A glycine, with no side chain to shield its backbone, lies between a tyrosine and a leucine in one strand of the target, a PqqD family protein from Rhodothermales. That strand, nearby helices and their loops formed the site for a 123-residue nanobody. All structures and binding effects described here were computed, not measured.

Target sequence: MPTTLPPDTPLRRSDRAMHADVNGTAVMLDVEGGQYYGLNEVGTHIWGLLDAPATPAEIAADLPRHFAVEPAEAEAATWAFLADLLDRGMIEPA

Starting nanobody: QVQLVESGGGLVQAGGSLRLSCAASGRTSSIGEIGWFRQAPGKERESVAAIGWVGGKTHYADSVKGRFTISRDNSKNTVYLQMNSLKPEDTAVYYCAAEGLISPITDDPYDYWGQGTQVTVSS

A model of the two together, with the target as the first chain:
Amino acid sequence: MPTTLPPDTPLRRSDRAMHADVNGTAVMLDVEGGQYYGLNEVGTHIWGLLDAPATPAEIAADLPRHFAVEPAEAEAATWAFLADLLDRGMIEPA
Amino acid sequence: QVQLVESGGGLVQAGGSLRLSCAASGRTSSIGEIGWFRQAPGKERESVAAIGWVGGKTHYADSVKGRFTISRDNSKNTVYLQMNSLKPEDTAVYYCAAEGLISPITDDPYDYWGQGTQVTVSS
């Protein structure tokens, strides 16, 4: 079971992650691992919201403002993405 | 881990229709996009259509616009490709593939692929 994130726990970008915007897509480098990652459009948007600390609930609530998505779909995508970033060490509790 | 299974291929006369299905299972909440691709004998694999798992944004190759429609039913974890007005040039093996919300940068951005389903359009 992926980690269940409390909806009100602020998250922040890890010092381990560096990023750049390449033609509207975020590209991330895991500094310690040396691996490059690409984010799709939704992932890039969520990563942008983490420019300052944000909670899973805040991020999920923002997605319907920018994408044609129902709240339940926004929550599922948000939690999956954030859990994946946590597992990779790209974000951490703030 | 995501598994993809295509179905719905077959033999059809030109002008006919087929609907392909791509059923996803496993950790489907990590899917960012599902695409349909095709490869005819002796040709490179080409993108046909794609749909965002979240938001439902669609994209089509120029050669299929107006004839093919991609859709999804997330209650069934399934993406459909409705193919109308089929031409012999549409004959190919059709694959569905999934791109994650985040993926390693490689030459092939799609992490998961189905086994393929044959579509044959006779004149």

Residues were numbered sequentially along each chain, without an antibody numbering scheme. Every mutation was made in the nanobody, and each variant was compared with the working design, the best one up to that point.

## Variant 1

V to N at position 54, in CDR2, was predicted to reduce affinity. A polar amide replaced a hydrophobic side chain, but neither the starting design nor the variant could be placed reliably on the target, so no contact explained the decline.

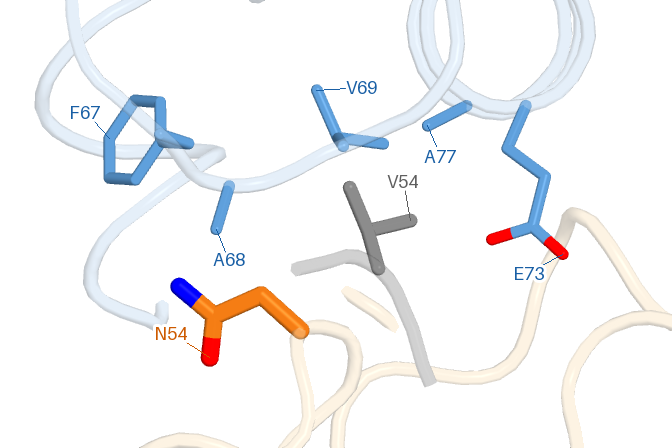
V to N at position 54 near target F67, V69 and E73, with the old side chain gray, the new one orange and target residues blue. In every panel, a dashed line is a polar contact in that particular model; the discussion ignores those that don't recur across predictions.

## Variant 2

L to D at position 101, in CDR3, tied with the working design in predicted binding. The binding mode remained unresolved, so the tie said little about whether a charge suited this position.

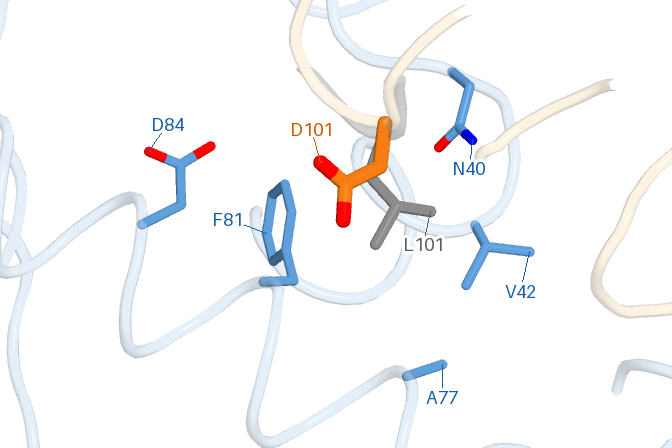
L to D at position 101, with target N40, V42 and F81.

## Variant 3

Modelling suggested that G to I at position 32, in CDR1, together with V to R at position 54, hindered recognition of the target. Both added bulk, and arginine added a charge. With no dependable complex, neither could be singled out.

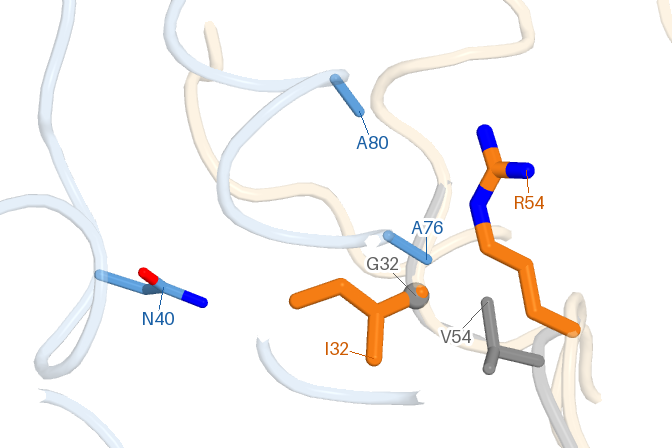
G to I at position 32 and V to R at position 54, with target N40, A76 and A80 and the old binder laid onto the new pose.

## Variant 4

With G to S at position 55, in CDR2, the nanobody was expected to bind about as strongly as the working design. Serine added a small hydroxyl-bearing side chain, but the nanobody's placement stayed uncertain.

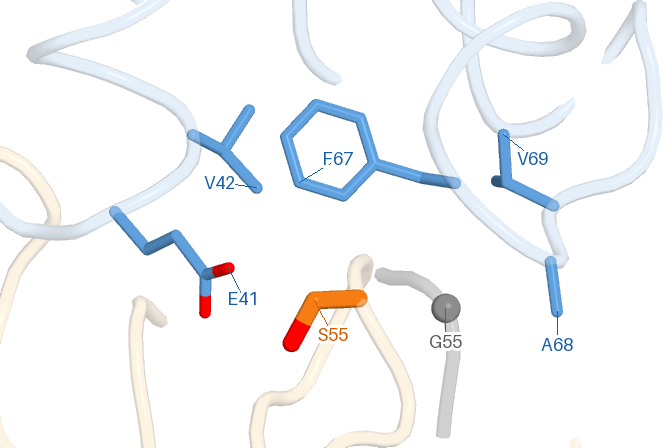
G to S at position 55, with target E41, V42 and F67.

## Variant 5

For L to M at position 101, the predicted binding outlook was strongly positive. A well-defined complex now emerged, in which binder M101 formed a backbone-to-backbone hydrogen bond with target N40 and rested against N40, V42 and F81. Methionine is unbranched and flexible, and probably fitted this largely hydrophobic spot better than the forked leucine. This variant became the working design.

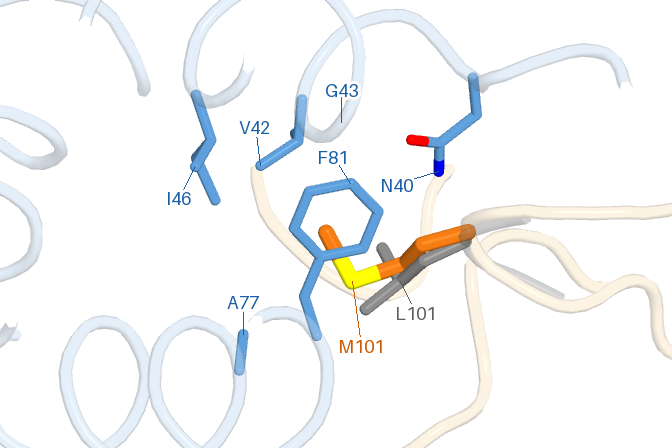
L to M at position 101, with target N40, V42 and F81.

## Variant 6

In the presence of S to L at position 29, in CDR1, and I to W at position 105, in CDR3, predicted binding appeared diminished. The nanobody shifted. Binder S29 had touched target A76, whereas leucine met V42, V69 and A77 and hydrogen-bonded through its backbone to N40. Tryptophan kept isoleucine's backbone bond to target Y36 and its packing on V27, Y36 and Y37, but traded G38 for V22.

Binder V54 left target V42 and V69 for E41, and the salt bridge from framework R72 to target E73 broke. The added bulk may have displaced these useful contacts.

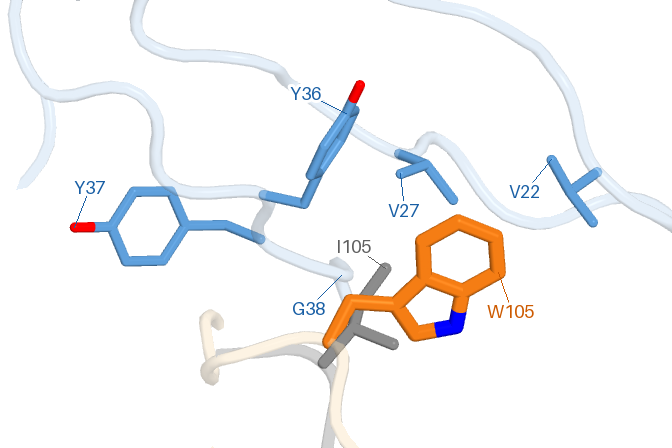
I to W at position 105, with target V22, V27 and Y36.

## Variant 7

K to R at position 57, in CDR2, with M to L at position 101, was predicted to reduce affinity sharply. Binder K57 had only grazed target E41, while M101 had engaged N40, V42 and F81. The variant had no dependable binding mode. Losing methionine was the likelier cause, since the earlier leucine-bearing designs had been equally unresolved.

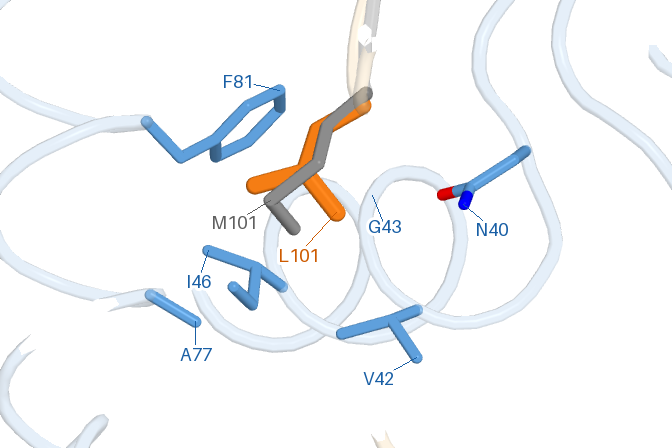
M to L at position 101, with target N40, V42 and F81.

## Variant 8

When I to Q at position 102 and S to T at position 103, both in CDR3, were set against the working design, the predicted advantage lay heavily with the working design. Binder I102 had packed against target Y37, L39, F81 and R88, of which glutamine retained only F81. Threonine preserved serine's backbone bond to target G38, and binder P104 gained contact with target Q35. The loss of hydrophobic packing at position 102 seemed the more probable cause.

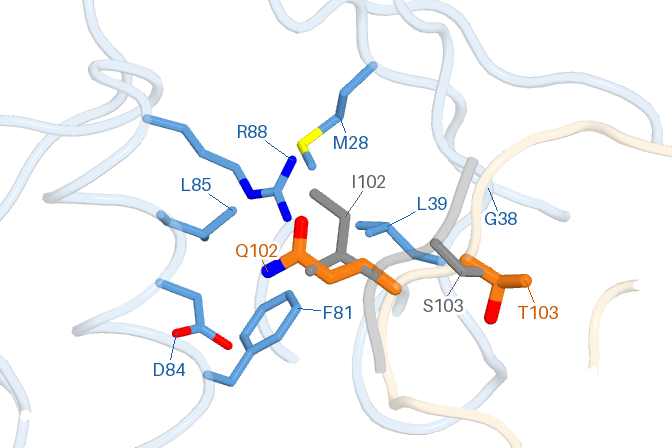
I to Q at position 102 and S to T at position 103, with target G38, L39, F81 and R88.

## Variant 9

The model indicated that V to L at position 54, with M to T at position 101, greatly hindered recognition. Leucine kept valine's contacts with target V42 and V69 and added A77, while binder I102 gained target D84. Threonine held the backbone bond to target N40 and still touched N40 and F81, but lost V42. It may have been too short and polar to fill methionine's place, although the mutations were not separated.

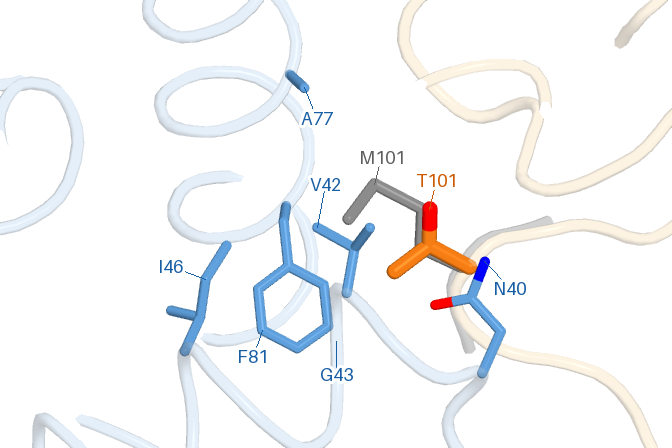
M to T at position 101, with target N40, V42 and F81.

## Variant 10

With S to Q at position 29 and I to K at position 102, the nanobody was expected to bind far less strongly than the working design. No reliable complex remained. Binder S29 had touched only target A76, but I102 had lain against Y37, L39, F81 and R88. A lysine there would plausibly bring its charge against hydrophobic residues and near the like-charged R88.

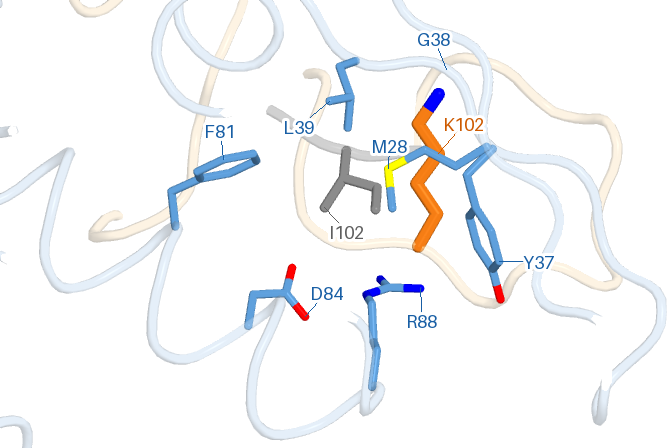
I to K at position 102, with target Y37, L39, F81 and R88 and the variant laid onto the earlier design's pose.

## Variant 11

For V to I at position 54 with S to F at position 103, the predicted outlook was positive. Isoleucine extended valine's packing on target V42 and V69 to F67, E73 and A77. Phenylalanine kept serine's backbone bond to target G38 and also lay across G38, L39 and N40, where the glycine presumably left room for a ring. Binder I102 gained target D84 and L85. Either enlarged hydrophobic side chain could have helped, and both were carried forward in the working design.

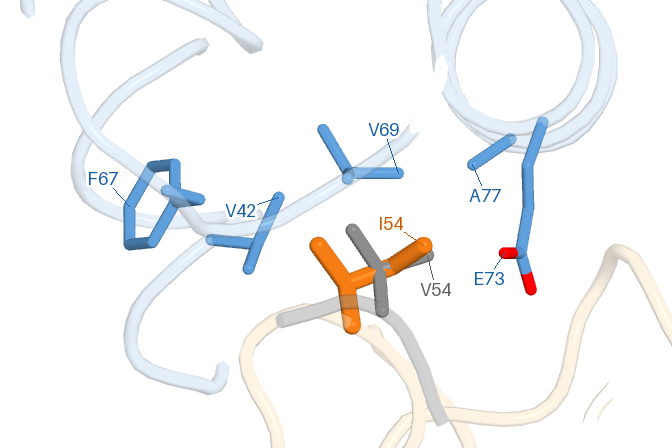
V to I at position 54, with target V42, F67, V69, E73 and A77.

## Variant 12

In the presence of S to G at position 29, predicted binding appeared unaffected. Serine's packing on target A76 gave way to glancing contacts with A76, A77 and A80, suggesting that its side chain had contributed little. The mutation was not adopted here.

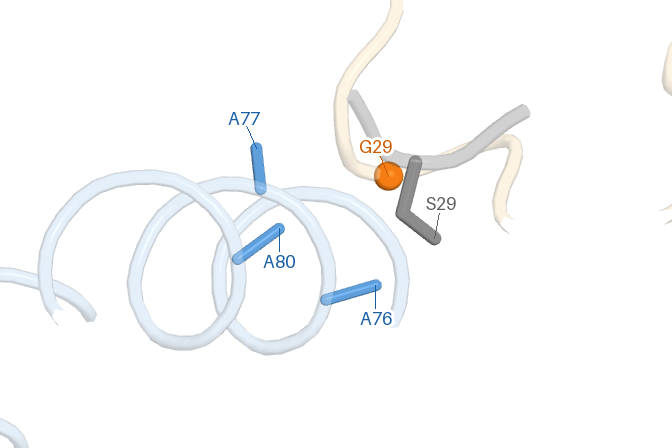
S to G at position 29, with target A76, A77 and A80.

## Variant 13

P to E at position 104, in CDR3, with I to E at position 105, was predicted to lower affinity. Proline had only brushed target Q35, Y36 and Y37, whereas its replacement packed on Y37 and formed a salt bridge with R88. Binder M101 also gained target A77. However, binder E105 made no lasting contact, giving up isoleucine's backbone bond to target Y36 and its packing on Y36, Y37 and G38. The new charge pair apparently did not compensate for releasing this end of the strand.

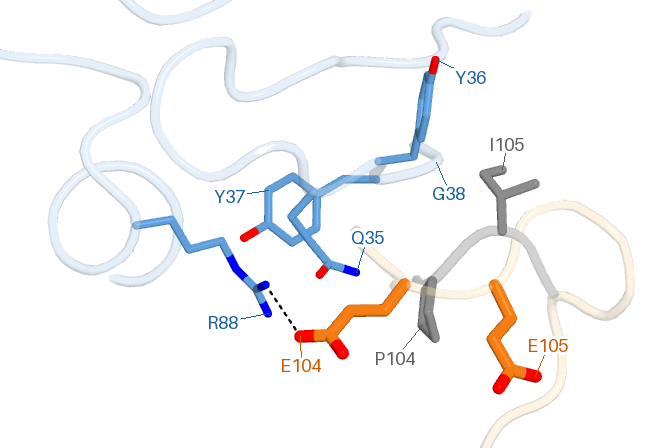
P to E at position 104 and I to E at position 105, with target Y36, Y37 and R88.

## Variant 14

Between G to Y at position 32 with F to R at position 103 and the working design, the computed advantage went to the working design by a wide margin. Tyrosine packed on target N40 and V42, where glycine had merely skimmed N40. Arginine kept the backbone bond to target G38 and contact with N40, but lost phenylalanine's packing on G38 and L39.

Binder R27 gained a salt bridge to target D87, while binder I54 lost target F67 and binder I105 lost its backbone bond to target Y36. Crowding at position 32 or poorer coverage at position 103 could have loosened the interface.

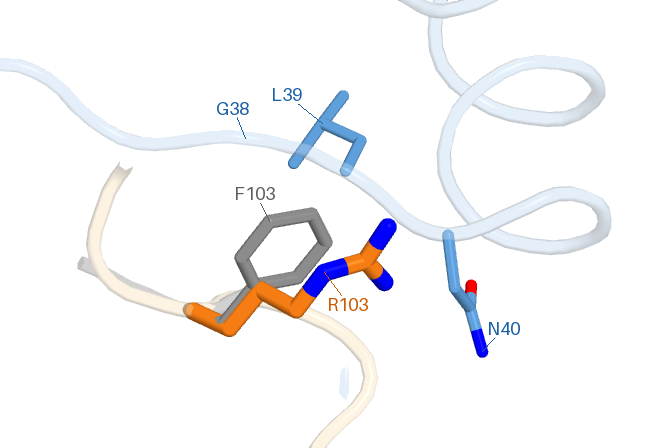
F to R at position 103, with target G38, L39 and N40.

## Variant 15

Modelling suggested that M to L at position 101, with F to S at position 103, severely hindered recognition. Both backbone bonds, to target N40 and G38, survived. Leucine still touched target V42 and F81 but no longer packed on N40, and serine lost all of the ring's packing on G38, L39 and N40. Binder I102, between them, lost target D84, L85 and R88. Backbone pairing thus seemed insufficient without well-fitting side chains.

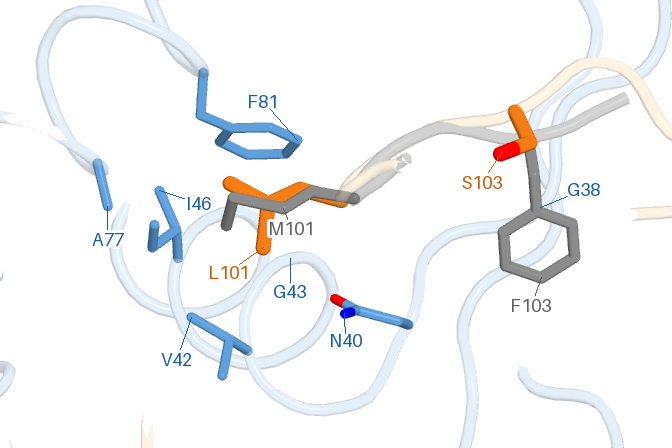
M to L at position 101 and F to S at position 103, with target G38, N40, V42 and F81.

## Variant 16

With S to G at position 29 and E to L at position 99, in CDR3, the nanobody was expected to bind more strongly than the working design. Glycine again exchanged packing on target A76 for light contact with A76, A77 and A80. Neither residue at position 99 touched the target consistently, but binder W53 gained a hydrogen bond to target E73.

Because the glycine alone had been neutral in the same design, the gain probably came from the leucine, alone or in combination. The contacts did not reveal how, though an effect on loop shape was possible. Both mutations entered the working design.

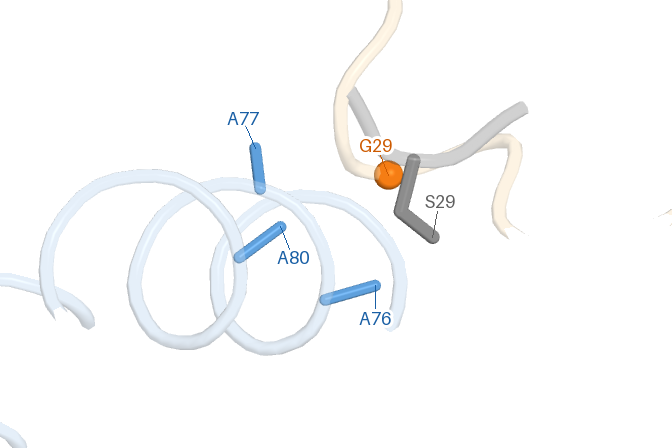
S to G at position 29, with target A76, A77 and A80.

## Variant 17

For M to F at position 101 with I to M at position 105, the predicted outlook was strongly negative. Phenylalanine kept all of methionine's contacts and added target A77. Binder M105 reproduced isoleucine's backbone bond to target Y36 and its packing on V27, Y36, Y37 and G38. Binder I54 gained target E73 and A77, but binder W53 lost its hydrogen bond to E73. These contacts did not account for so large a decline, which may have reflected a rigid ring fitting poorly at position 101 or extra flexibility at position 105.

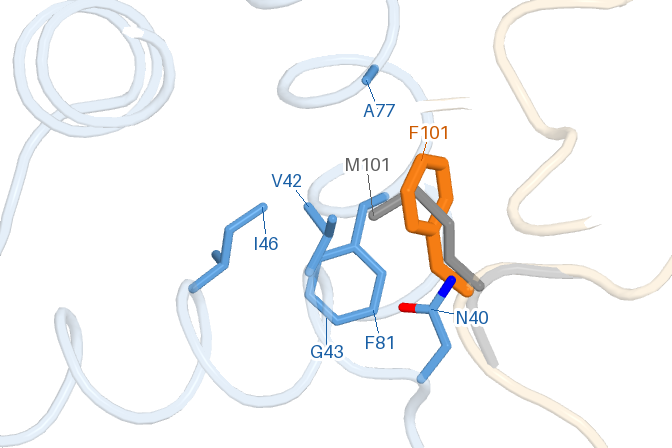
M to F at position 101, with target N40, V42 and F81.

## Final design and target preferences

Variant 16 was the best design overall, with a confidently modelled interface and far better predicted binding than the start. It carried S to G at position 29, V to I at position 54, E to L at position 99, L to M at position 101 and S to F at position 103.

Final nanobody: QVQLVESGGGLVQAGGSLRLSCAASGRTGSIGEIGWFRQAPGKERESVAAIGWIGGKTHYADSVKGRFTISRDNSKNTVYLQMNSLKPEDTAVYYCAALGMIFPITDDPYDYWGQGTQVTVSS

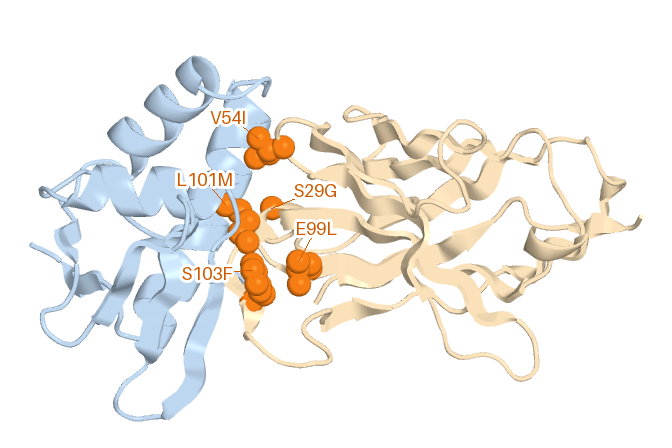
The final complex, with the target pale blue, the binder pale orange and side chains that differ from the start as orange spheres.

The predictions favored a hydrophobic CDR3 running along the target strand, with binder positions 101, 103 and 105 bonded backbone-to-backbone to target N40, G38 and Y36. The clearest preference was for flexible methionine at position 101, against target V42 and F81. Beside it, they favored isoleucine at 102 against target Y37, L39 and R88, phenylalanine at 103 over G38 and L39, and isoleucine at 105 against V27, Y36 and Y37. Binder P104 also rested on Y37.

A second patch suited a branched hydrophobic residue at binder position 54, against target V42, F67 and V69, while binder W53 and R72 supplied a hydrogen bond and a salt bridge to target E73. Leucine at position 99 appeared to help indirectly.

The predictions argued against replacing methionine at position 101, against polar or charged residues at 54, 102 and 105, against giving up the ring at 103, and against bulk at 29 and 32, although most of this evidence came from paired mutations. They gave no support to adding a salt bridge at the expense of hydrophobic fit and backbone pairing.